A binder for this site on 7-carboxy-7-deazaguanine synthase (QueE) from Hyperthermus butylicus faces a chemically mixed surface. Leucines and prolines, which favor burial, lie among arginines and acidic residues, which need water or a polar partner, and much of the site is formed by loops. The binder is a 95-residue helical minibinder. All structures and outcomes described here are predictions from a structural model, plausible but not verified by measurement.

Target sequence: MSRSARRKTSALNTVLRVVEVFASIQGEGPFTGTYSVFVRLAGCNLRCPFCDTRYAWSLEAGKPLGVEELVEEIARYEPSLVVITGGEPLLQRHPLNSLVEGLESLGLRVQLETNGILPAPARDEQLWRVYHVVSPKDVPVRVPGAKLHPSWVDYARATGRAWFKFLVANEQHVREVAEYVAKLGIPRSRVYIMPLTPEKLDMKELLELHSRIASLAVKWRLNFSPRLHLLVQLP

Starting design: SDEFKKRFEEVVRKMEELIRRYEETGDEKYLEEALRLAEEAVRLARESGDPELISEALNLLAIALFLLYELTGDPSFLEEADRVLEEAMKIWEEH

Here is the predicted structure of the unmutated complex.
Amino acid sequence: MSRSARRKTSALNTVLRVVEVFASIQGEGPFTGTYSVFVRLAGCNLRCPFCDTRYAWSLEAGKPLGVEELVEEIARYEPSLVVITGGEPLLQRHPLNSLVEGLESLGLRVQLETNGILPAPARDEQLWRVYHVVSPKDVPVRVPGAKLHPSWVDYARATGRAWFKFLVANEQHVREVAEYVAKLGIPRSRVYIMPLTPEKLDMKELLELHSRIASLAVKWRLNFSPRLHLLVQLP
Amino acid sequence: SDEFKKRFEEVVRKMEELIRRYEETGDEKYLEEALRLAEEAVRLARESGDPELISEALNLLAIALFLLYELTGDPSFLEEADRVLEEAMKIWEEH
Repeated sequence: MSRSARRKTSALNTVLRVVEVFASIQGEGPFTGTYSVFVRLAGCNLRCPFCDTRYAWSLEAGKPLGVEELVEEIARYEPSLVVITGGEPLLQRHPLNSLVEGLESLGLRVQLETNGILPAPARDEQLWRVYHVVSPKDVPVRVPGAKLHPSWVDYARATGRAWFKFLVANEQHVREVAEYVAKLGIPRSRVYIMPLTPEKLDMKELLELHSRIASLAVKWRLNFSPRLHLLVQLP
Repeated sequence: SDEFKKRFEEVVRKMEELIRRYEETGDEKYLEEALRLAEEAVRLARESGDPELISEALNLLAIALFLLYELTGDPSFLEEADRVLEEAMKIWEEH
């Protein structure tokens, strides 16, 4: 009898589909400039036309890694911040909570990047205690199927651990963001506007765009996010 | 149109609740019911003829399929999730 097969029913609680792990600088949002390890999870629930990580859209792009193995790999970099990104990391929510638990047990600081379609963490999740940068895709450039889950606004208010980041190209986009965040009751202190960079800009054009969007951030009393990694030519 | 949208929103709310319960408990019955509701949302959206509702429903179905792939390891769920997301983008681009 040779049909003895072990079923891996719990693999979903302790295994993540990971596209890449690498060290760099967090170039965007409230932790800009921080020495970070990036963990890019596979799978996305959107197909954004302006996505710069399309290679992470399919879950098949990720390789299965055990959570404990991944924690050890991340720890060897001695990061000041662990950035969990992807695709959409919350598609792998159960093993993601296990990863966060492991990272927090080592005292590592964690930030999640999400498109905000899936709900914010519940109080009893490990994800409740980490930082979140939420990038809604329904404004200013609307992506089909994108809708910010309202729990993210409640979470941000309850915890102070969420910020909202929007790609903008011009003042009309900034106006749309300002109207959107006002309607949802998101305080300006939690809002970042960031340059929507076309695929191929030379450095002069990139700096000019940064200057224009930074000036708009001041004018509209919003926070400005660079794309610092592009300016300093890091991954 | 408004009646379809109201009914669609109720199905979506219930689906999201079931996914949350699945994530809290690990009980696969919640995910199986969430899949059924996602399929119902697609049917309602197609009956409405509203391309925005159709693309939204297809993205919801993709979420359920990704979770089923995560649970079962069966690559057919992943393949179907990719197909429905491609359909959602095509519908959006045409309208």

Each trial edits the reference, meaning the best design so far, and is compared with it. The first reference is the starting design, which has no reliable placement on the target.

Trial 1 makes E16L+A62N and ranks as poorly as the reference. The edits replace an acid on binder helix 1 with leucine and add an amide to helix 3. Neither design docks convincingly, leaving no contacts to interpret, and both edits are dropped.

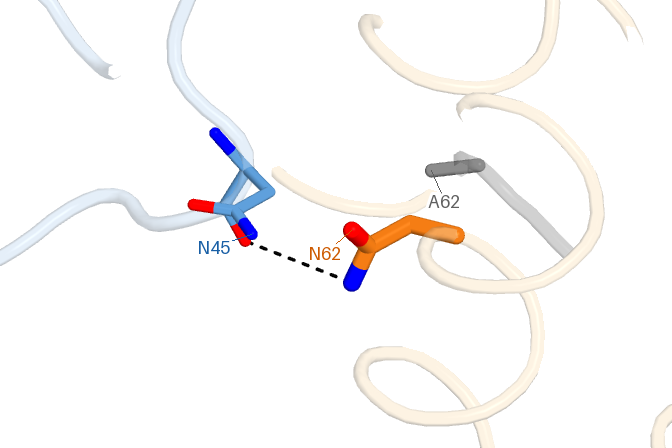
A62N near target Asn45, with the old side chain in gray, the new one in orange and the target in blue. Throughout, dashed lines are the polar contacts of just the one model drawn; the discussion ignores those that don't recur across predictions.

In trial 2, E16L+F66L ranks far higher and becomes the reference. The binder now has a defined position, with Leu66 on helix 3 resting against target Asn45 and Leu91, while binder Leu16 finds no lasting partner. Leucine may fit where the larger, rigid phenyl ring cannot. E16L was not sufficient alongside A62N, but neither of the present edits is isolated, so the gain belongs to the pair.

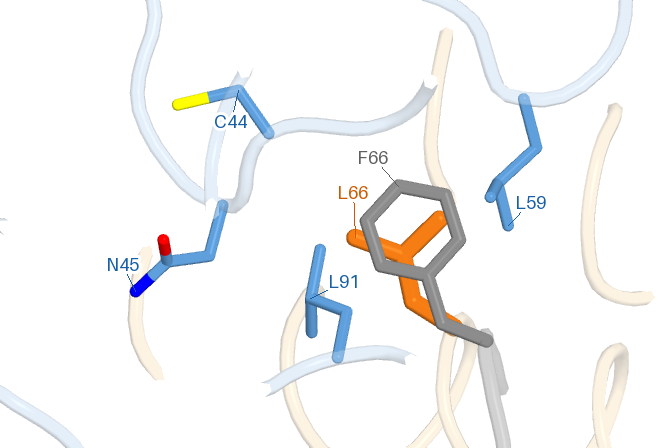
F66L with target Cys44, Asn45, Leu59 and Leu91.

Trial 3, A62S+S76E+M89W, underperforms in silico by a wide margin. On binder helix 4, Trp89 keeps methionine's contact with target Arg47 and adds target Trp57. Binder Ser62 only grazes target Asn45, and position 76 stays clear of the interface. The binder moves, losing the salt bridge from its Glu23 to target Arg93. That rearrangement may be the cost, although no single edit can be blamed, and none is kept.

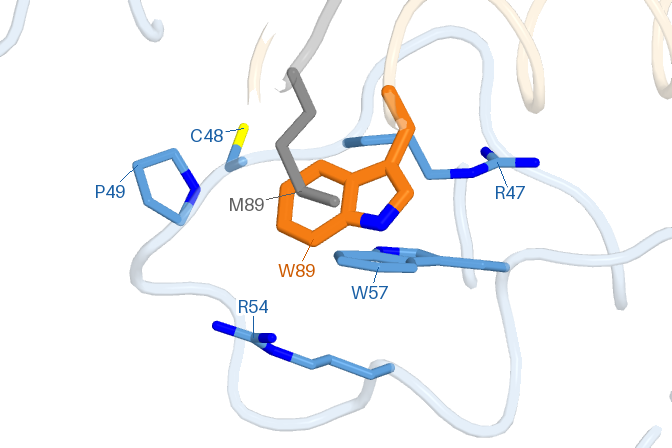
M89W with target Arg47, Pro49 and Trp57 among the surrounding residues.

With E24R+L71K, trial 4 ranks about level with the reference, which stands. Neither original residue has a steady partner, and the new Arg24 and Lys71 merely brush target Ala122 and Leu12, respectively. Both positions probably remain wet enough to tolerate a positive charge.

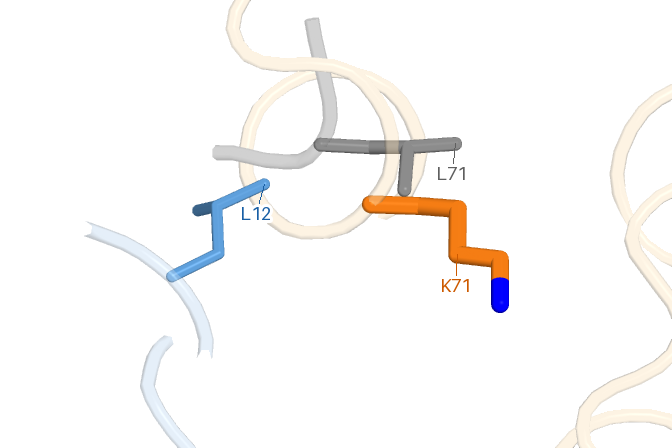
L71K beside target Leu12.

Trial 5 combines E24R+M89W and is expected to reduce affinity sharply. Binder Arg24 does not engage, while Trp89 lies against target Pro49 as well as Arg47. Elsewhere, binder Asp82 loses its salt bridge to target Arg47, and binder Leu66 and Leu85 part from target Asn45 and Leu46. Since E24R was tolerated in trial 4, the bulky indole is the likelier source of disruption in this setting. The reference is unchanged.

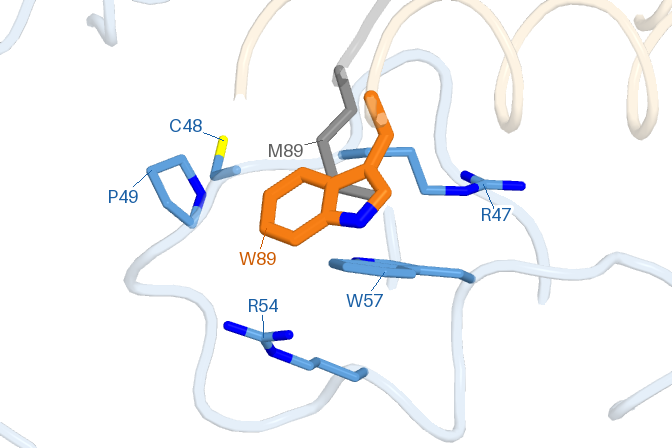
M89W with target Arg47, Cys48, Pro49, Arg54 and Trp57.

Trial 6 makes the single edit E70L, which outperforms the reference in silico and is carried forward. Glu70 on binder helix 3 lay against target Gln92, whereas leucine reaches target Leu59 and Leu91. It plausibly extends the nonpolar patch around binder Leu66, covering target leucines without the cost of stripping water from a carboxylate.

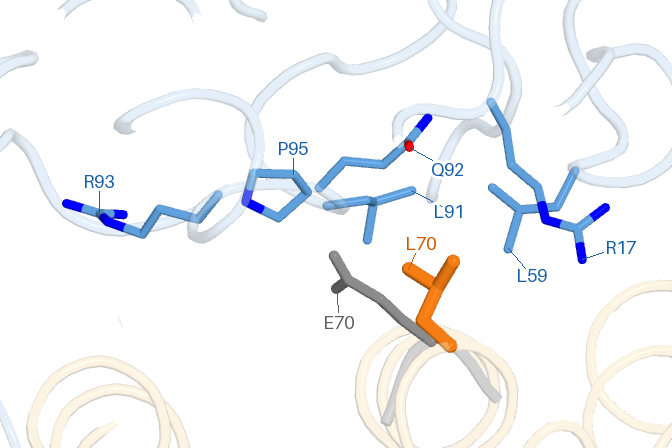
E70L amid target residues including Leu59, Leu91 and Gln92.

S76E, in trial 7, leaves the ranking essentially unchanged and is not adopted. Neither serine nor glutamate at this helix 4 position holds a target contact, so the added charge presumably faces solvent. New polar contacts elsewhere bring no evident benefit.

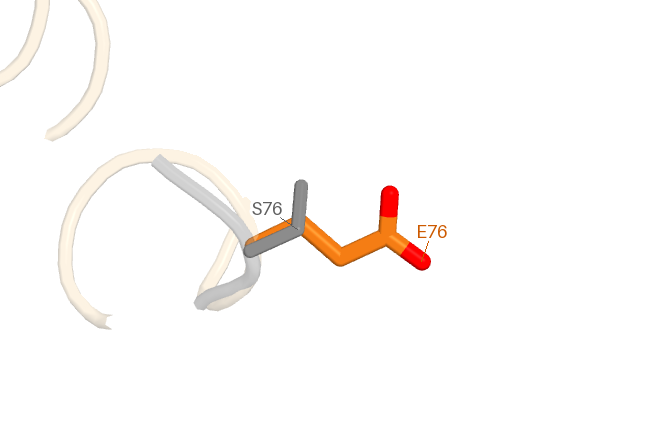
S76E, with no target residue close enough to draw.

Trial 8 introduces R13E+I19F+E24R, with little change in predicted affinity. All three sit on binder helix 1. Position 13 remains unpaired, Phe19 skims target Leu118 just as isoleucine did, and Arg24 hardly reaches target Asp124. The larger ring apparently buys no useful burial, and the edits are set aside.

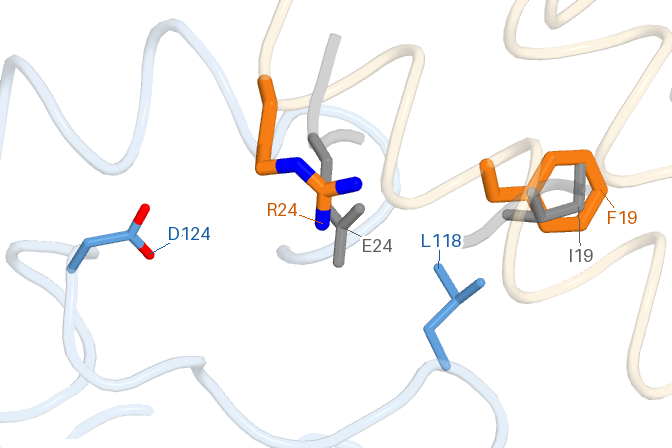
E24R and I19F with target Leu118 and Asp124.

Trial 9 tests R13E alone and ranks about the same as the reference, which is retained. Neither side chain forms a persistent interaction with the target, suggesting that the sign of this charge matters little in the current arrangement.

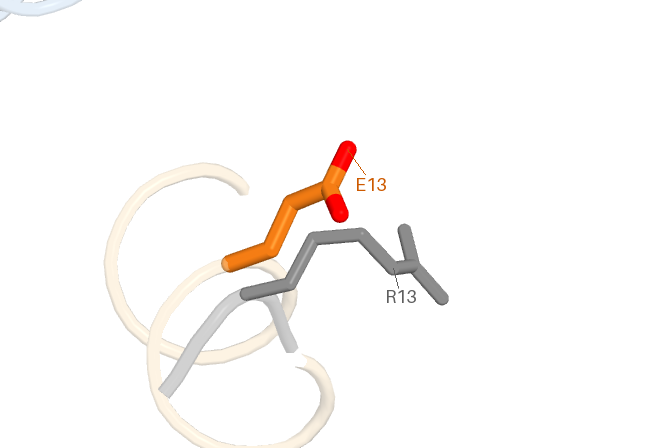
R13E, with no target residue within drawing range.

For E24K+A62N, trial 10 predicts no appreciable change in affinity. Binder Lys24 gains a salt bridge to target Asp124, which glutamate could not make, and Asn62 lightly meets target Cys44 and Asn45. The binder resettles, gaining other polar links while losing packing against target Leu46, Pro144 and Gly145. These changes may cancel, and the reference stays.

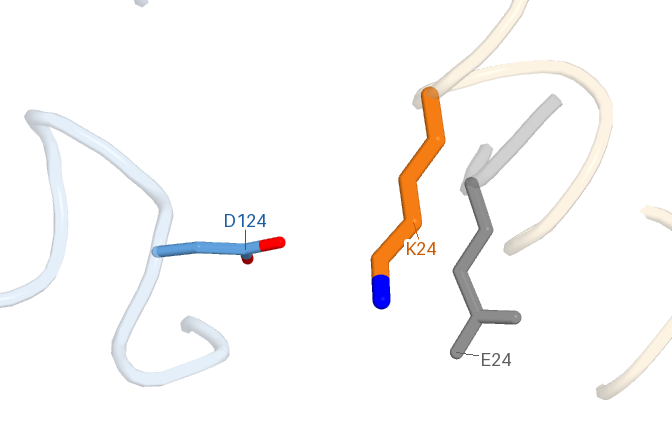
E24K beside target Asp124.

Trial 11, E23D, performs on a par with the reference in silico. The shorter acid on helix 1 preserves the packing and salt bridge with target Arg93, along with a backbone hydrogen bond to target His94. Either carboxylate seems adequate, and Glu23 remains.

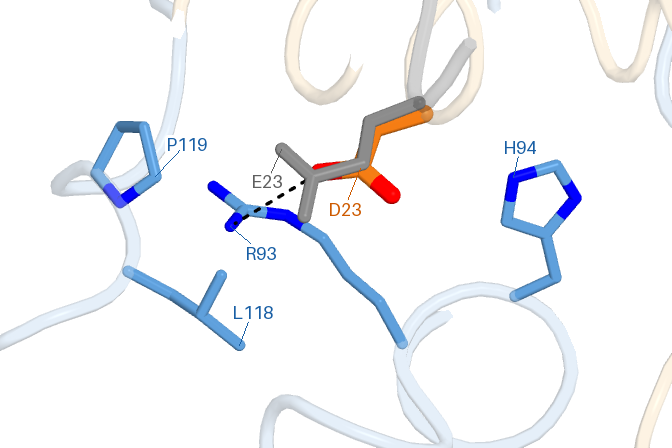
E23D with target Arg93, His94, Leu118 and Pro119.

Trial 12 makes R13E+A62N+L71K+M89W and ranks slightly higher, so all four edits enter the reference. The previously unpaired binder position 13 now hydrogen-bonds to target His149. Binder Asn62 grazes target Asn45, and Lys71 gives up leucine's faint contact with target Leu12. Where Met89 met target Arg47, Trp89 lies against target Pro49 and Pro144, whose rings suit an aromatic face. The binder also repositions, bringing its Leu16 onto target Pro119 and pairing its Arg20 with target Asp124, though some loop packing is lost. This seating may accommodate tryptophan better than those of trials 3 and 5, but the small gain cannot be assigned to one edit.

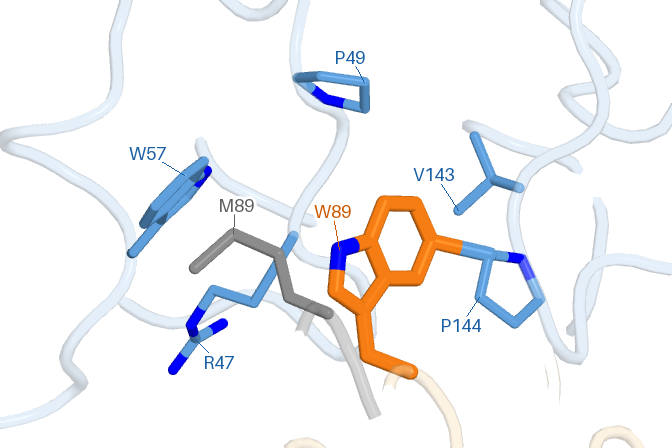
M89W with target Arg47, Pro49, Trp57, Val143 and Pro144.

In trial 13, L70E ranks far lower and is discarded. The restored glutamate trades leucine's contact with target Leu59 for a salt bridge to target Arg17, while binder helix 1 loses its links to target Pro119 and Asp124. Together with trial 6, this suggests that nonpolar coverage at position 70 is worth more than an ion pair.

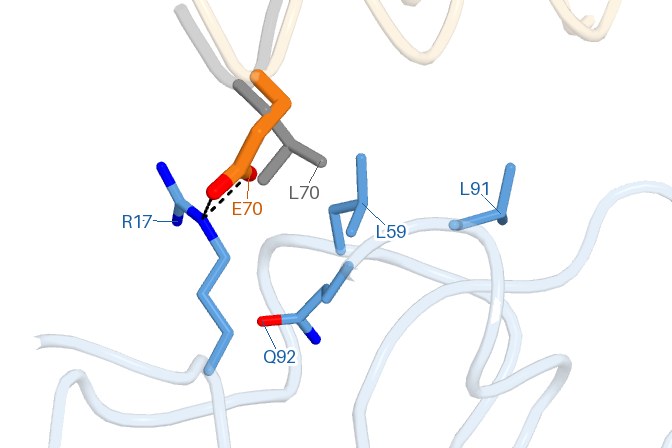
L70E with target Arg17, Leu59, Leu91 and Gln92.

Trial 14 applies L16N+L78S and is expected to reduce affinity greatly. Binder Asn16 still touches target Pro119, and Ser78 on helix 4 hydrogen-bonds to target Glu60, against which leucine had rested. The partners persist, but polar side chains probably bury them less favorably, and an exposed hydrogen bond must compete with water. The two effects cannot be separated, and both leucines stay.

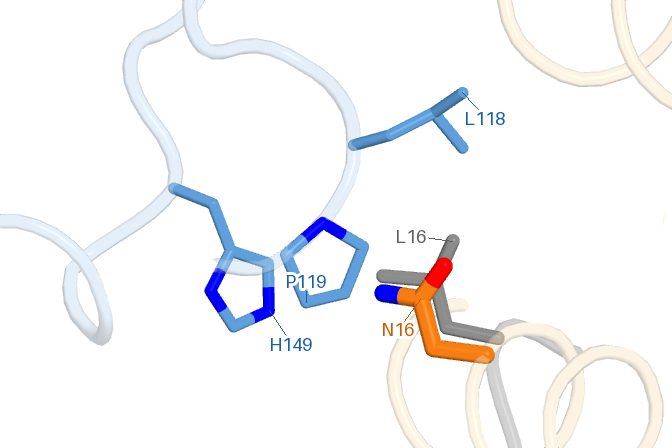
L16N with target Leu118, Pro119 and His149.

The best design overall is that of trial 12, which carries R13E+E16L+A62N+F66L+E70L+L71K+M89W. It ranks far higher than the start and has a confidently predicted interface.

Final design: SDEFKKRFEEVVEKMLELIRRYEETGDEKYLEEALRLAEEAVRLARESGDPELISEALNLLNIALLLLYLKTGDPSFLEEADRVLEEAWKIWEEH

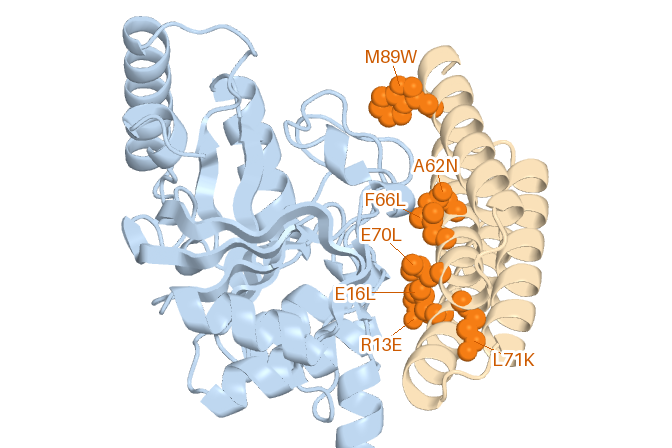
The final complex, with the target in pale blue, the binder in pale orange and side chains that differ from the start as orange spheres.

The predictions favor a binder with an aliphatic center on helix 3, where Ile63, Leu66, Leu67 and Leu70 together cover target Leu59, Leu91 and Leu118. Leucine at position 70 has the most direct support, while the flanking Leu16 and Leu78 are supported as a pair. Binder Trp89 and Trp92 cover loop prolines, although tryptophan at 89 appears acceptable only in some sequence contexts.

Around this center, the modelled interface uses matched polar groups. Binder Asn59 hydrogen-bonds to target Asn45 and binder Tyr69 to target Glu60. Acids at binder positions 23, 52 and 82 meet target Arg93, Arg142 and Arg47, and binder Arg20 meets target Asp124. Of these, only position 23 is varied, and it accepts either acid. Charge changes at binder positions 13, 24 and 76 seem to offer little by themselves. The predictions disfavor glutamate at 70, joint polar replacement of Leu16 and Leu78, and added bulk that displaces established contacts, even when a new salt bridge or hydrogen bond appears in return.